Researcher: Which surface of the target does the binder cover?

Modeller: A largely aromatic patch of helices and loops on a DUF192 domain-containing protein from Methanosphaera sp. The structures and binding changes discussed here all come from computation, with nothing measured.

Researcher: The target sequence is: MAELIIENNNQKITIKLMQAVSFYERMYGLMFQDDVKPLLFIQKLPWRFYGIIHTFFMNETIDIIYISEDNKINETITLKPYRFYVPRRGNIKYIIELPENTLKRYDITLNSKLKVVI

The starting 92-residue minibinder is: MKREIEKLPKGNYLEIIKDGNELIVTLHIKLPKFEKGIMSLAFTFYEDGEITFKLSVEADNFKFESEEIDVSDFIKNEEEALDFAKNFLLGR

The predicted pose of the binder on its target:
Amino acid sequence: MAELIIENNNQKITIKLMQAVSFYERMYGLMFQDDVKPLLFIQKLPWRFYGIIHTFFMNETIDIIYISEDNKINETITLKPYRFYVPRRGNIKYIIELPENTLKRYDITLNSKLKVVI
Amino acid sequence: MKREIEKLPKGNYLEIIKDGNELIVTLHIKLPKFEKGIMSLAFTFYEDGEITFKLSVEADNFKFESEEIDVSDFIKNEEEALDFAKNFLLGR
């Protein structure tokens, strides 16, 4: 089981992550799900175009975090249903899909300190 | 116009269309949760050097087609588009 750990000065927030492993799990992501559960993609190749994300056939908006090999946040985005997004930056090791408003709830920004634990 | 098809595993395929000075490279991905579902990632190379990406999805009664998105800053030539398309299936 993977985890996203977010550190604020004296506070540590842990979010459990399911993993998308197969090509079709990666392509489908959260399609057809009744609720959005946190989902981790571990990228085999860091080129930005492999980080394209879509929300076809979803009913809910999601938050997305793109993370480099150095555990730095490349970018965050909120994506409505029936959209797709091409990330602006390369060197993508992890992509994390989260329920709507997770970024706001935990005040996750580009300067946030976080770590993905496999 | 010349159209070539390269079959890939699991019913996926690569389609290459050359029409004059335009080249279109499309990766077609079978959506197995649908009887007749397909997602298509298309790169069009225009004579003036512009390169665009377009995503389409057709499944059951649903159809979606994006606008063309200028990706000339990210994809520079036919070889990179072909490499992207083939590695999209294998590398992600």
């Amino acid at each position: 089981m993977a985890e996203l750990i977010i550190e604020n000065n004296n506070q540590k927030i842990t979010i459990k992550l399911m993993q998308a492993v197969s090509f079709y799990e990666r392509m489908y992501g959260l399609m057809f799900q009744d609720d959005v559960k946190p989902l981790l993609f571990i990228q085999k190749l860091p080129w930005r175009f492999y980080g394209i994300i879509h929300t076809f056939f979803m009913n809910e908006t999601i938050d997305i975090i793109y993370i480099s090999e150095d555990n730095k946040i490349n970018e965050t985005i909120t994506l409505k249903p029936y959209r797709f997004y091409v990330p602006r930056r390369g060197n993508i090791k992890y992509i994390i899909e989260l329920p709507e408003n997770t970024l706001k709830r935990y005040d996750i920004t580009l300067n946030s300190k976080l770590k993905v634990v496999i | 116009m010349k159209r070539e098809i390269e079959k890939l595993p699991k019913g996926n395929y690569l389609e290459i269309i050359k029409d004059g000075n335009e080249l279109i490279v499309t990766l077609h991905i079978k959506l197995p949760k649908f009887e007749k579902g397909i997602m298509s990632l298309a790169f069009t190379f225009y004579e003036d050097g512009e390169i665009t990406f377009k995503l389409s999805v057709e499944a059951d009664n649903f159809k979606f087609e994006s606008e063309e998105i200028d990706v000339s800053d990210f994809i520079k030539n036919e070889e990179e588009a072909l490499d992207f398309a083939k590695n999209f299936l294998l590398g992600r």

In the binder's helix, Phe84 rests against target Trp47, Phe49 and Tyr50, and Asn87 against target Leu45 and Tyr50. Does F84Y/N87D strengthen or weaken binding?

Modeller: Neither; predicted binding stays about the same, so the starting design remains the current lead. Tyr84 keeps target Phe49 and Tyr50, while Asp87 has no steady contact. Retaining an aromatic ring may be enough here.

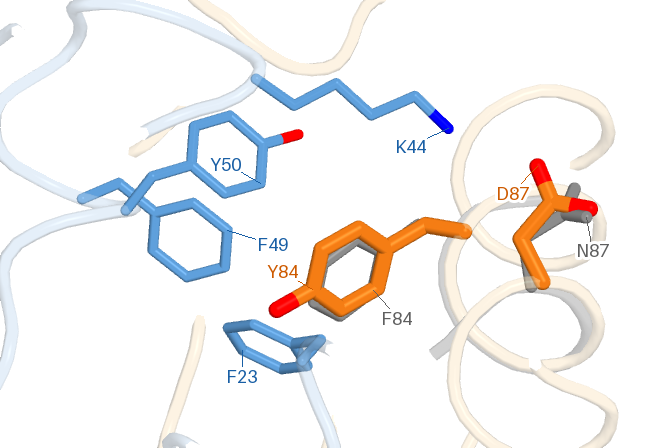
F84Y/N87D near target Phe49 and Tyr50, with old side chains gray, new ones orange and target residues blue. In every panel, a dashed line is a polar contact in that particular model; only those that persist from model to model count as bonds in the text.

Researcher: Binder Pro9, in the first strand, has no steady target contact. How does P9K compare?

Modeller: It outperforms the current lead in predicted affinity and replaces it. Lys9 has no steady contact either, but the pose shifts, bringing binder Ile29 against target Tyr24 and Tyr28, and binder Leu31 against target Met31. Removing proline may relax the strand, an indirect benefit.

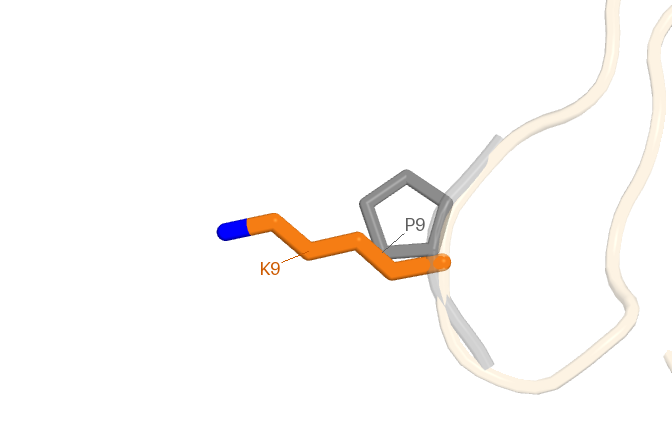
P9K, with no target residue close enough to draw.

Researcher: Binder Lys33 touches target Phe32, Leu41 touches target Met27, and Phe88 meets target Phe23, Phe49 and Tyr50. Describe the change with K33M/L41M/F88V.

Modeller: Predicted affinity falls, and no reliable pose emerges. Valine may be too small to replace the helix's aromatic ring, though the other substitutions could contribute.

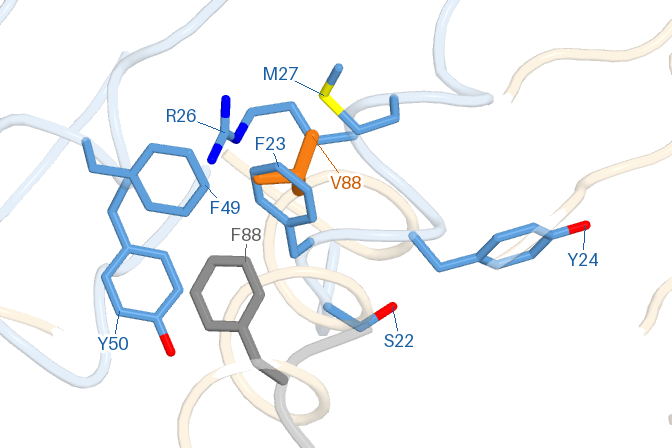
F88V laid onto the earlier pose, near target Phe23, Phe49 and Tyr50.

Researcher: Does K33D/F88L, changing two of those same residues, favour binding?

Modeller: The prediction strongly disfavours it, again without a trustworthy pose. Even leucine may not substitute for the ring, but both designs also remove binder Lys33, so the cause is unresolved.

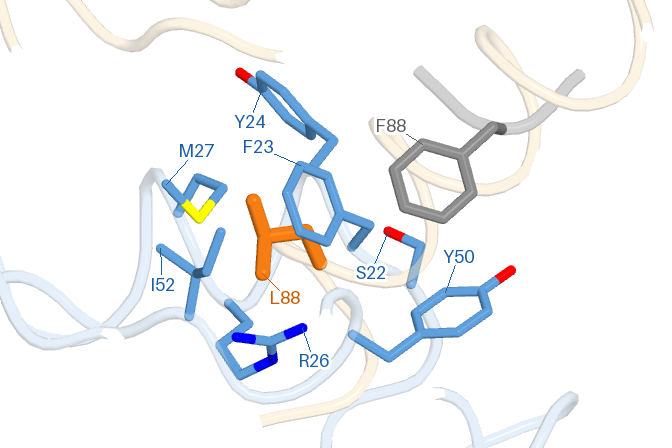
F88L laid onto the earlier pose, near target Phe23, Tyr50 and Ile52.

Researcher: Binder Phe64, on a strand, contacts target Phe56 and Phe84; binder Phe74, in a loop, contacts target Trp47. Rank F64E/F74V against the current lead.

Modeller: The current lead is predicted to bind more strongly. The pose moves, and Val74 still reaches target Trp47, but Glu64 only grazes target Tyr82, Arg83 and Phe84. A carboxylate probably suits this aromatic patch poorly.

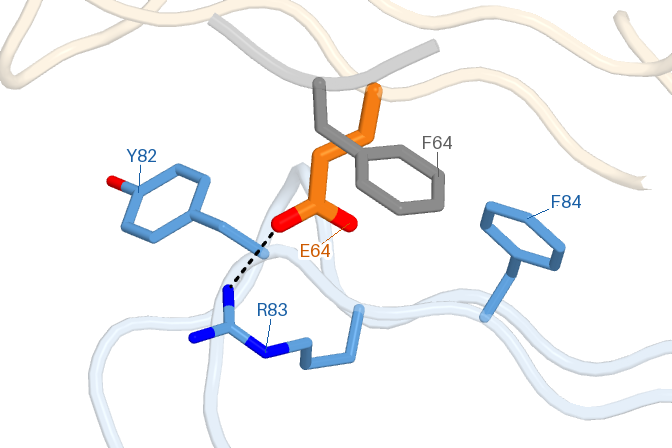
F64E beside target Tyr82, Arg83 and Phe84.

Researcher: Binder Leu31 meets target Met31, Phe32 and Phe57, Val57 meets target Phe56 and Phe57, and Arg92 brushes target Lys44. Does L31N/V57I/R92Y strengthen or weaken binding?

Modeller: It is predicted to weaken it. In a shifted pose, Ile57 keeps its partners and Tyr92 makes only glancing contact, while Asn31 retains just target Phe32. Losing hydrophobic coverage to a polar amide is a plausible cause.

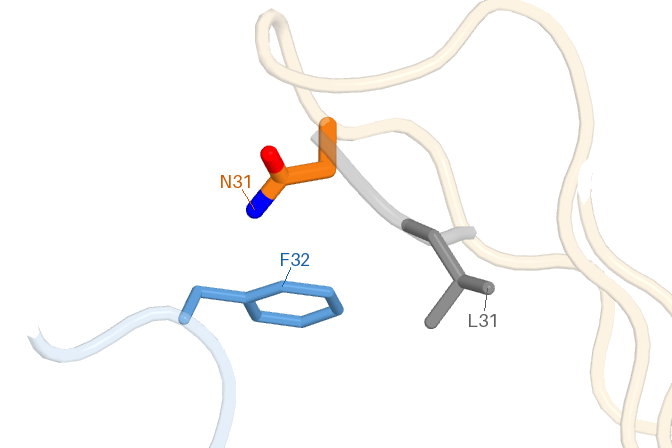
L31N beside target Phe32.

Researcher: Binder Phe62 lies against target Phe56, Phe57 and Tyr82, with Phe74 still on target Trp47 and Arg92 near target Lys44. How does F62Y/F74G/R92Q compare?

Modeller: It far outperforms the current lead in the prediction and takes over. Tyr62 keeps target Phe56 and Tyr82, while Gly74 and Gln92 only skim the surface. The pose shifts, adding hydrogen bonds from binder Asp73 to target Trp47 and binder Asn12 to target Tyr28. Glycine may free the loop, and glutamine removes a positive charge near target Lys44, but no single substitution can take the credit.

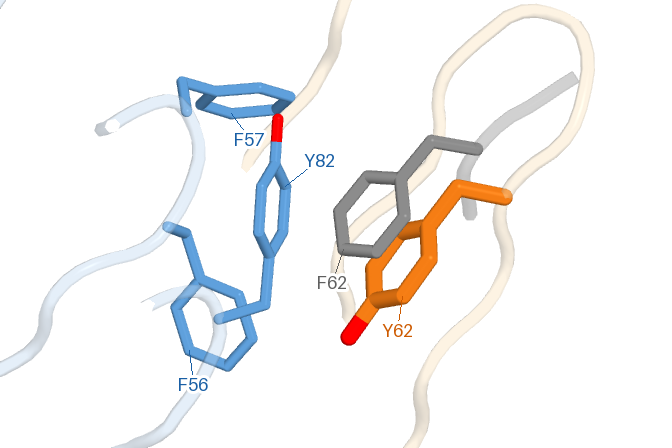
F62Y among target Phe56, Phe57 and Tyr82.

Researcher: Binder Val71 contacts target Trp47 and Phe49, binder Phe84 contacts those and Tyr50, and Leu90 grazes target Ser22, Phe23 and Tyr24. What happens with V71P/F84I/L90G?

Modeller: Predicted affinity falls sharply. The pose changes, Pro71 loses steady contact, Ile84 loses target Phe49, and Gly90 merely brushes target Lys44. Poorer coverage of the aromatic cluster probably hurts, and glycine may also loosen the helix.

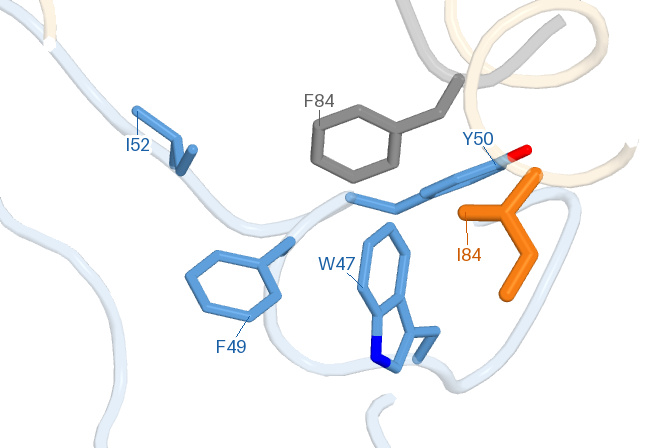
F84I near target Trp47, Phe49 and Tyr50.

Researcher: Binder Glu80, in the helix, has no steady target contact. Does E80Q favour binding or disfavour it?

Modeller: Neither, the prediction suggests, and it is not kept. Gln80 also stays clear of the target, so this charge seems unimportant.

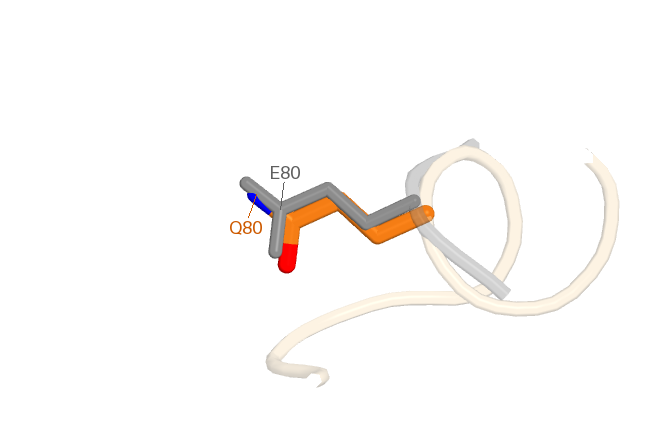
E80Q, with no target residue close enough to draw.

Researcher: Binder Leu31 now touches target Phe57. Rank L31M against the current lead.

Modeller: Their predicted affinities look equivalent, so leucine stays. Methionine, similarly hydrophobic, keeps that contact. The hydrogen bond from binder Asn12 to target Tyr28 disappears without evident cost.

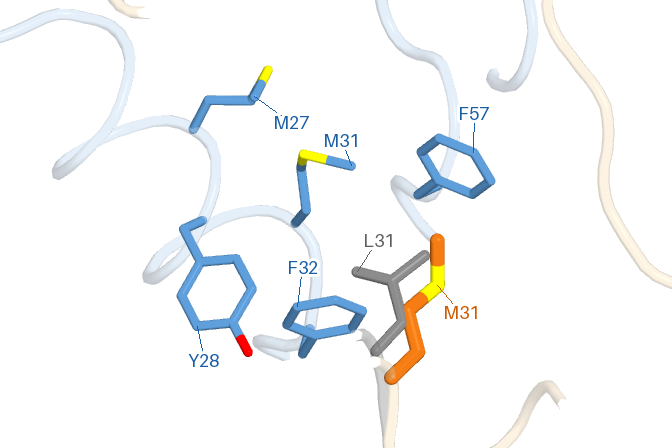
L31M near target Met31, Phe32 and Phe57.

Researcher: Does L31F, at the same position, strengthen or weaken binding?

Modeller: Predicted binding stays about the same, and leucine stays again. The ring reaches target Met27 and Met31 as well as Phe57, yet gains nothing. The position appears to accept various hydrophobic shapes.

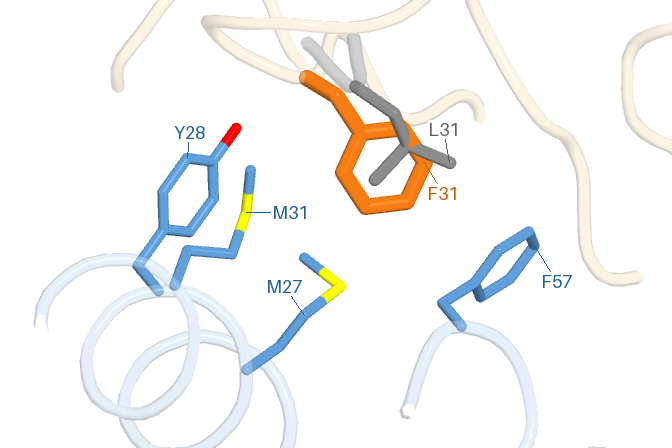
L31F near target Met27, Met31 and Phe57.

Researcher: Binder Lys9 grazes target Tyr24, Tyr62 meets target Phe56 and Tyr82, and binder Phe84 covers target Trp47, Phe49 and Tyr50. How does K9H/Y62F/F84V compare?

Modeller: Its predicted affinity falls far short of the current lead's. In an altered pose, His9 has no steady contact and Phe62 adds target Phe57, while Val84 and binder Val71 both lose target Trp47. As with isoleucine, removing the ring at binder position 84 is a likely, though unisolated, cause.

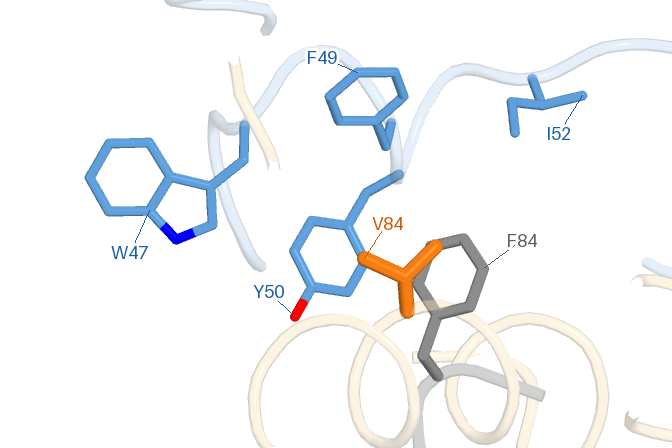
F84V near target Trp47, Phe49 and Tyr50.

Researcher: Binder Phe45, on a strand, has no steady target contact. Describe the effect of changing it along with Lys9 and Tyr62, in K9P/F45K/Y62F.

Modeller: Predicted affinity drops steeply. Neither Pro9 nor Lys45 holds a contact, Phe62 again adds target Phe57, and binder Phe88 loses target Ile52 and His54. Restoring proline undoes an earlier gain, and lysine might disturb the binder's fold.

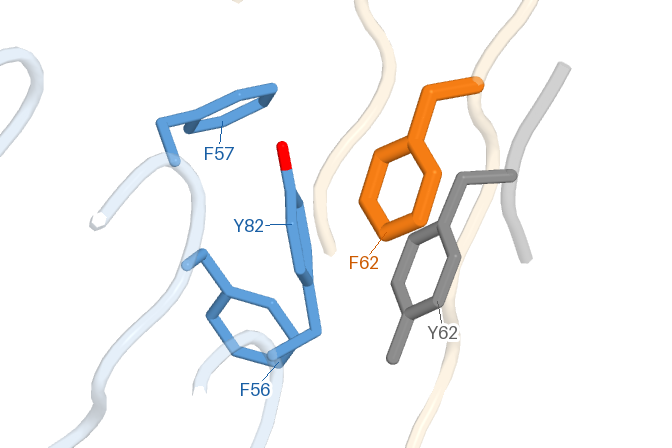
Y62F among target Phe56, Phe57 and Tyr82.

Researcher: Binder Phe53 brushes target Ile52, and Phe88 sits against target Ile52 and His54. Does F53L/F88A favour binding?

Modeller: The prediction heavily disfavours it. Leu53 has no steady contact, Ala88 scarcely reaches target His54, and the shifted pose separates binder Tyr62 from its partners. Smaller side chains probably leave a gap that unseats the binder.

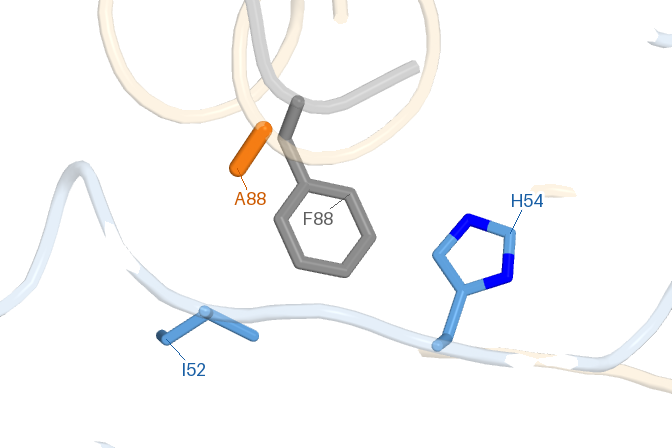
F88A near target Ile52 and His54.

Researcher: Binder Leu55, on a strand, contacts target Phe56 and Phe84, and Tyr62 contacts target Phe56 and Tyr82. Rank L55F/Y62F against the current lead.

Modeller: The variant is predicted to bind more strongly and becomes the current lead. Phe55 adds target His54, while Phe62 keeps the same partners. The larger ring at 55 plausibly fills the space better. The hydroxyl at 62 looks dispensable, so the two preceding losses involving Y62F probably arose elsewhere.

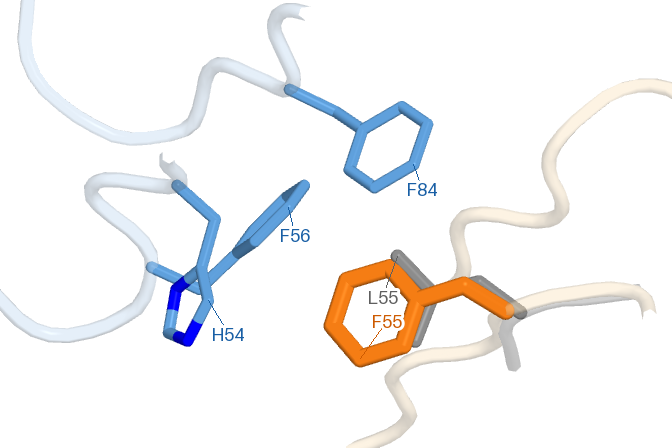
L55F against target His54, Phe56 and Phe84.

Researcher: Binder Leu27 touches target Tyr24, and Phe62 touches target Phe56 and Tyr82. Does L27Y/F62K strengthen or weaken binding?

Modeller: It is predicted to weaken it greatly. Tyr27 meets target Phe23 instead, binder Leu8 and Leu90 lose target Tyr24, and Lys62 loses target Phe56. Both the bulkier tyrosine and a charge replacing a ring could be responsible.

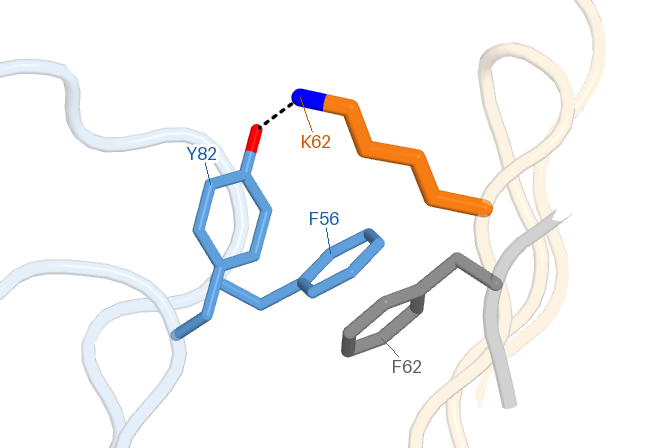
F62K near target Phe56 and Tyr82.

Researcher: Which design is best overall?

Modeller: The one carrying P9K/L55F/F74G/R92Q, predicted to bind far better than the start, with a confidently modelled interface: MKREIEKLKKGNYLEIIKDGNELIVTLHIKLPKFEKGIMSLAFTFYEDGEITFKFSVEADNFKFESEEIDVSDGIKNEEEALDFAKNFLLGQ

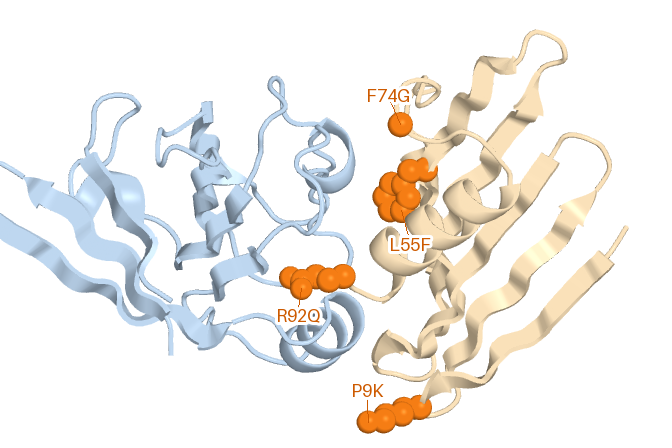
The final complex, with the target pale blue, the binder pale orange and side chains that differ from the start as orange spheres.

Researcher: What does this target want from a binder?

Modeller: The predictions favour aromatic rings at binder positions 55, 62 and 64, covering target His54, Phe56, Tyr82 and Phe84. They also favour rings on the binder's helix, at 84 against target Trp47, Phe49 and Tyr50, and at 88 against target Ile52 and His54. Binder position 31 accepts leucine, methionine or phenylalanine beside target Phe57. Lysine is preferred to proline at 9, and Gly74 and Gln92 are favoured together.

The predictions argue against smaller side chains at binder positions 84 and 88, charges at 62 and 64, and asparagine at 31, although each of those warnings rests on designs with several substitutions.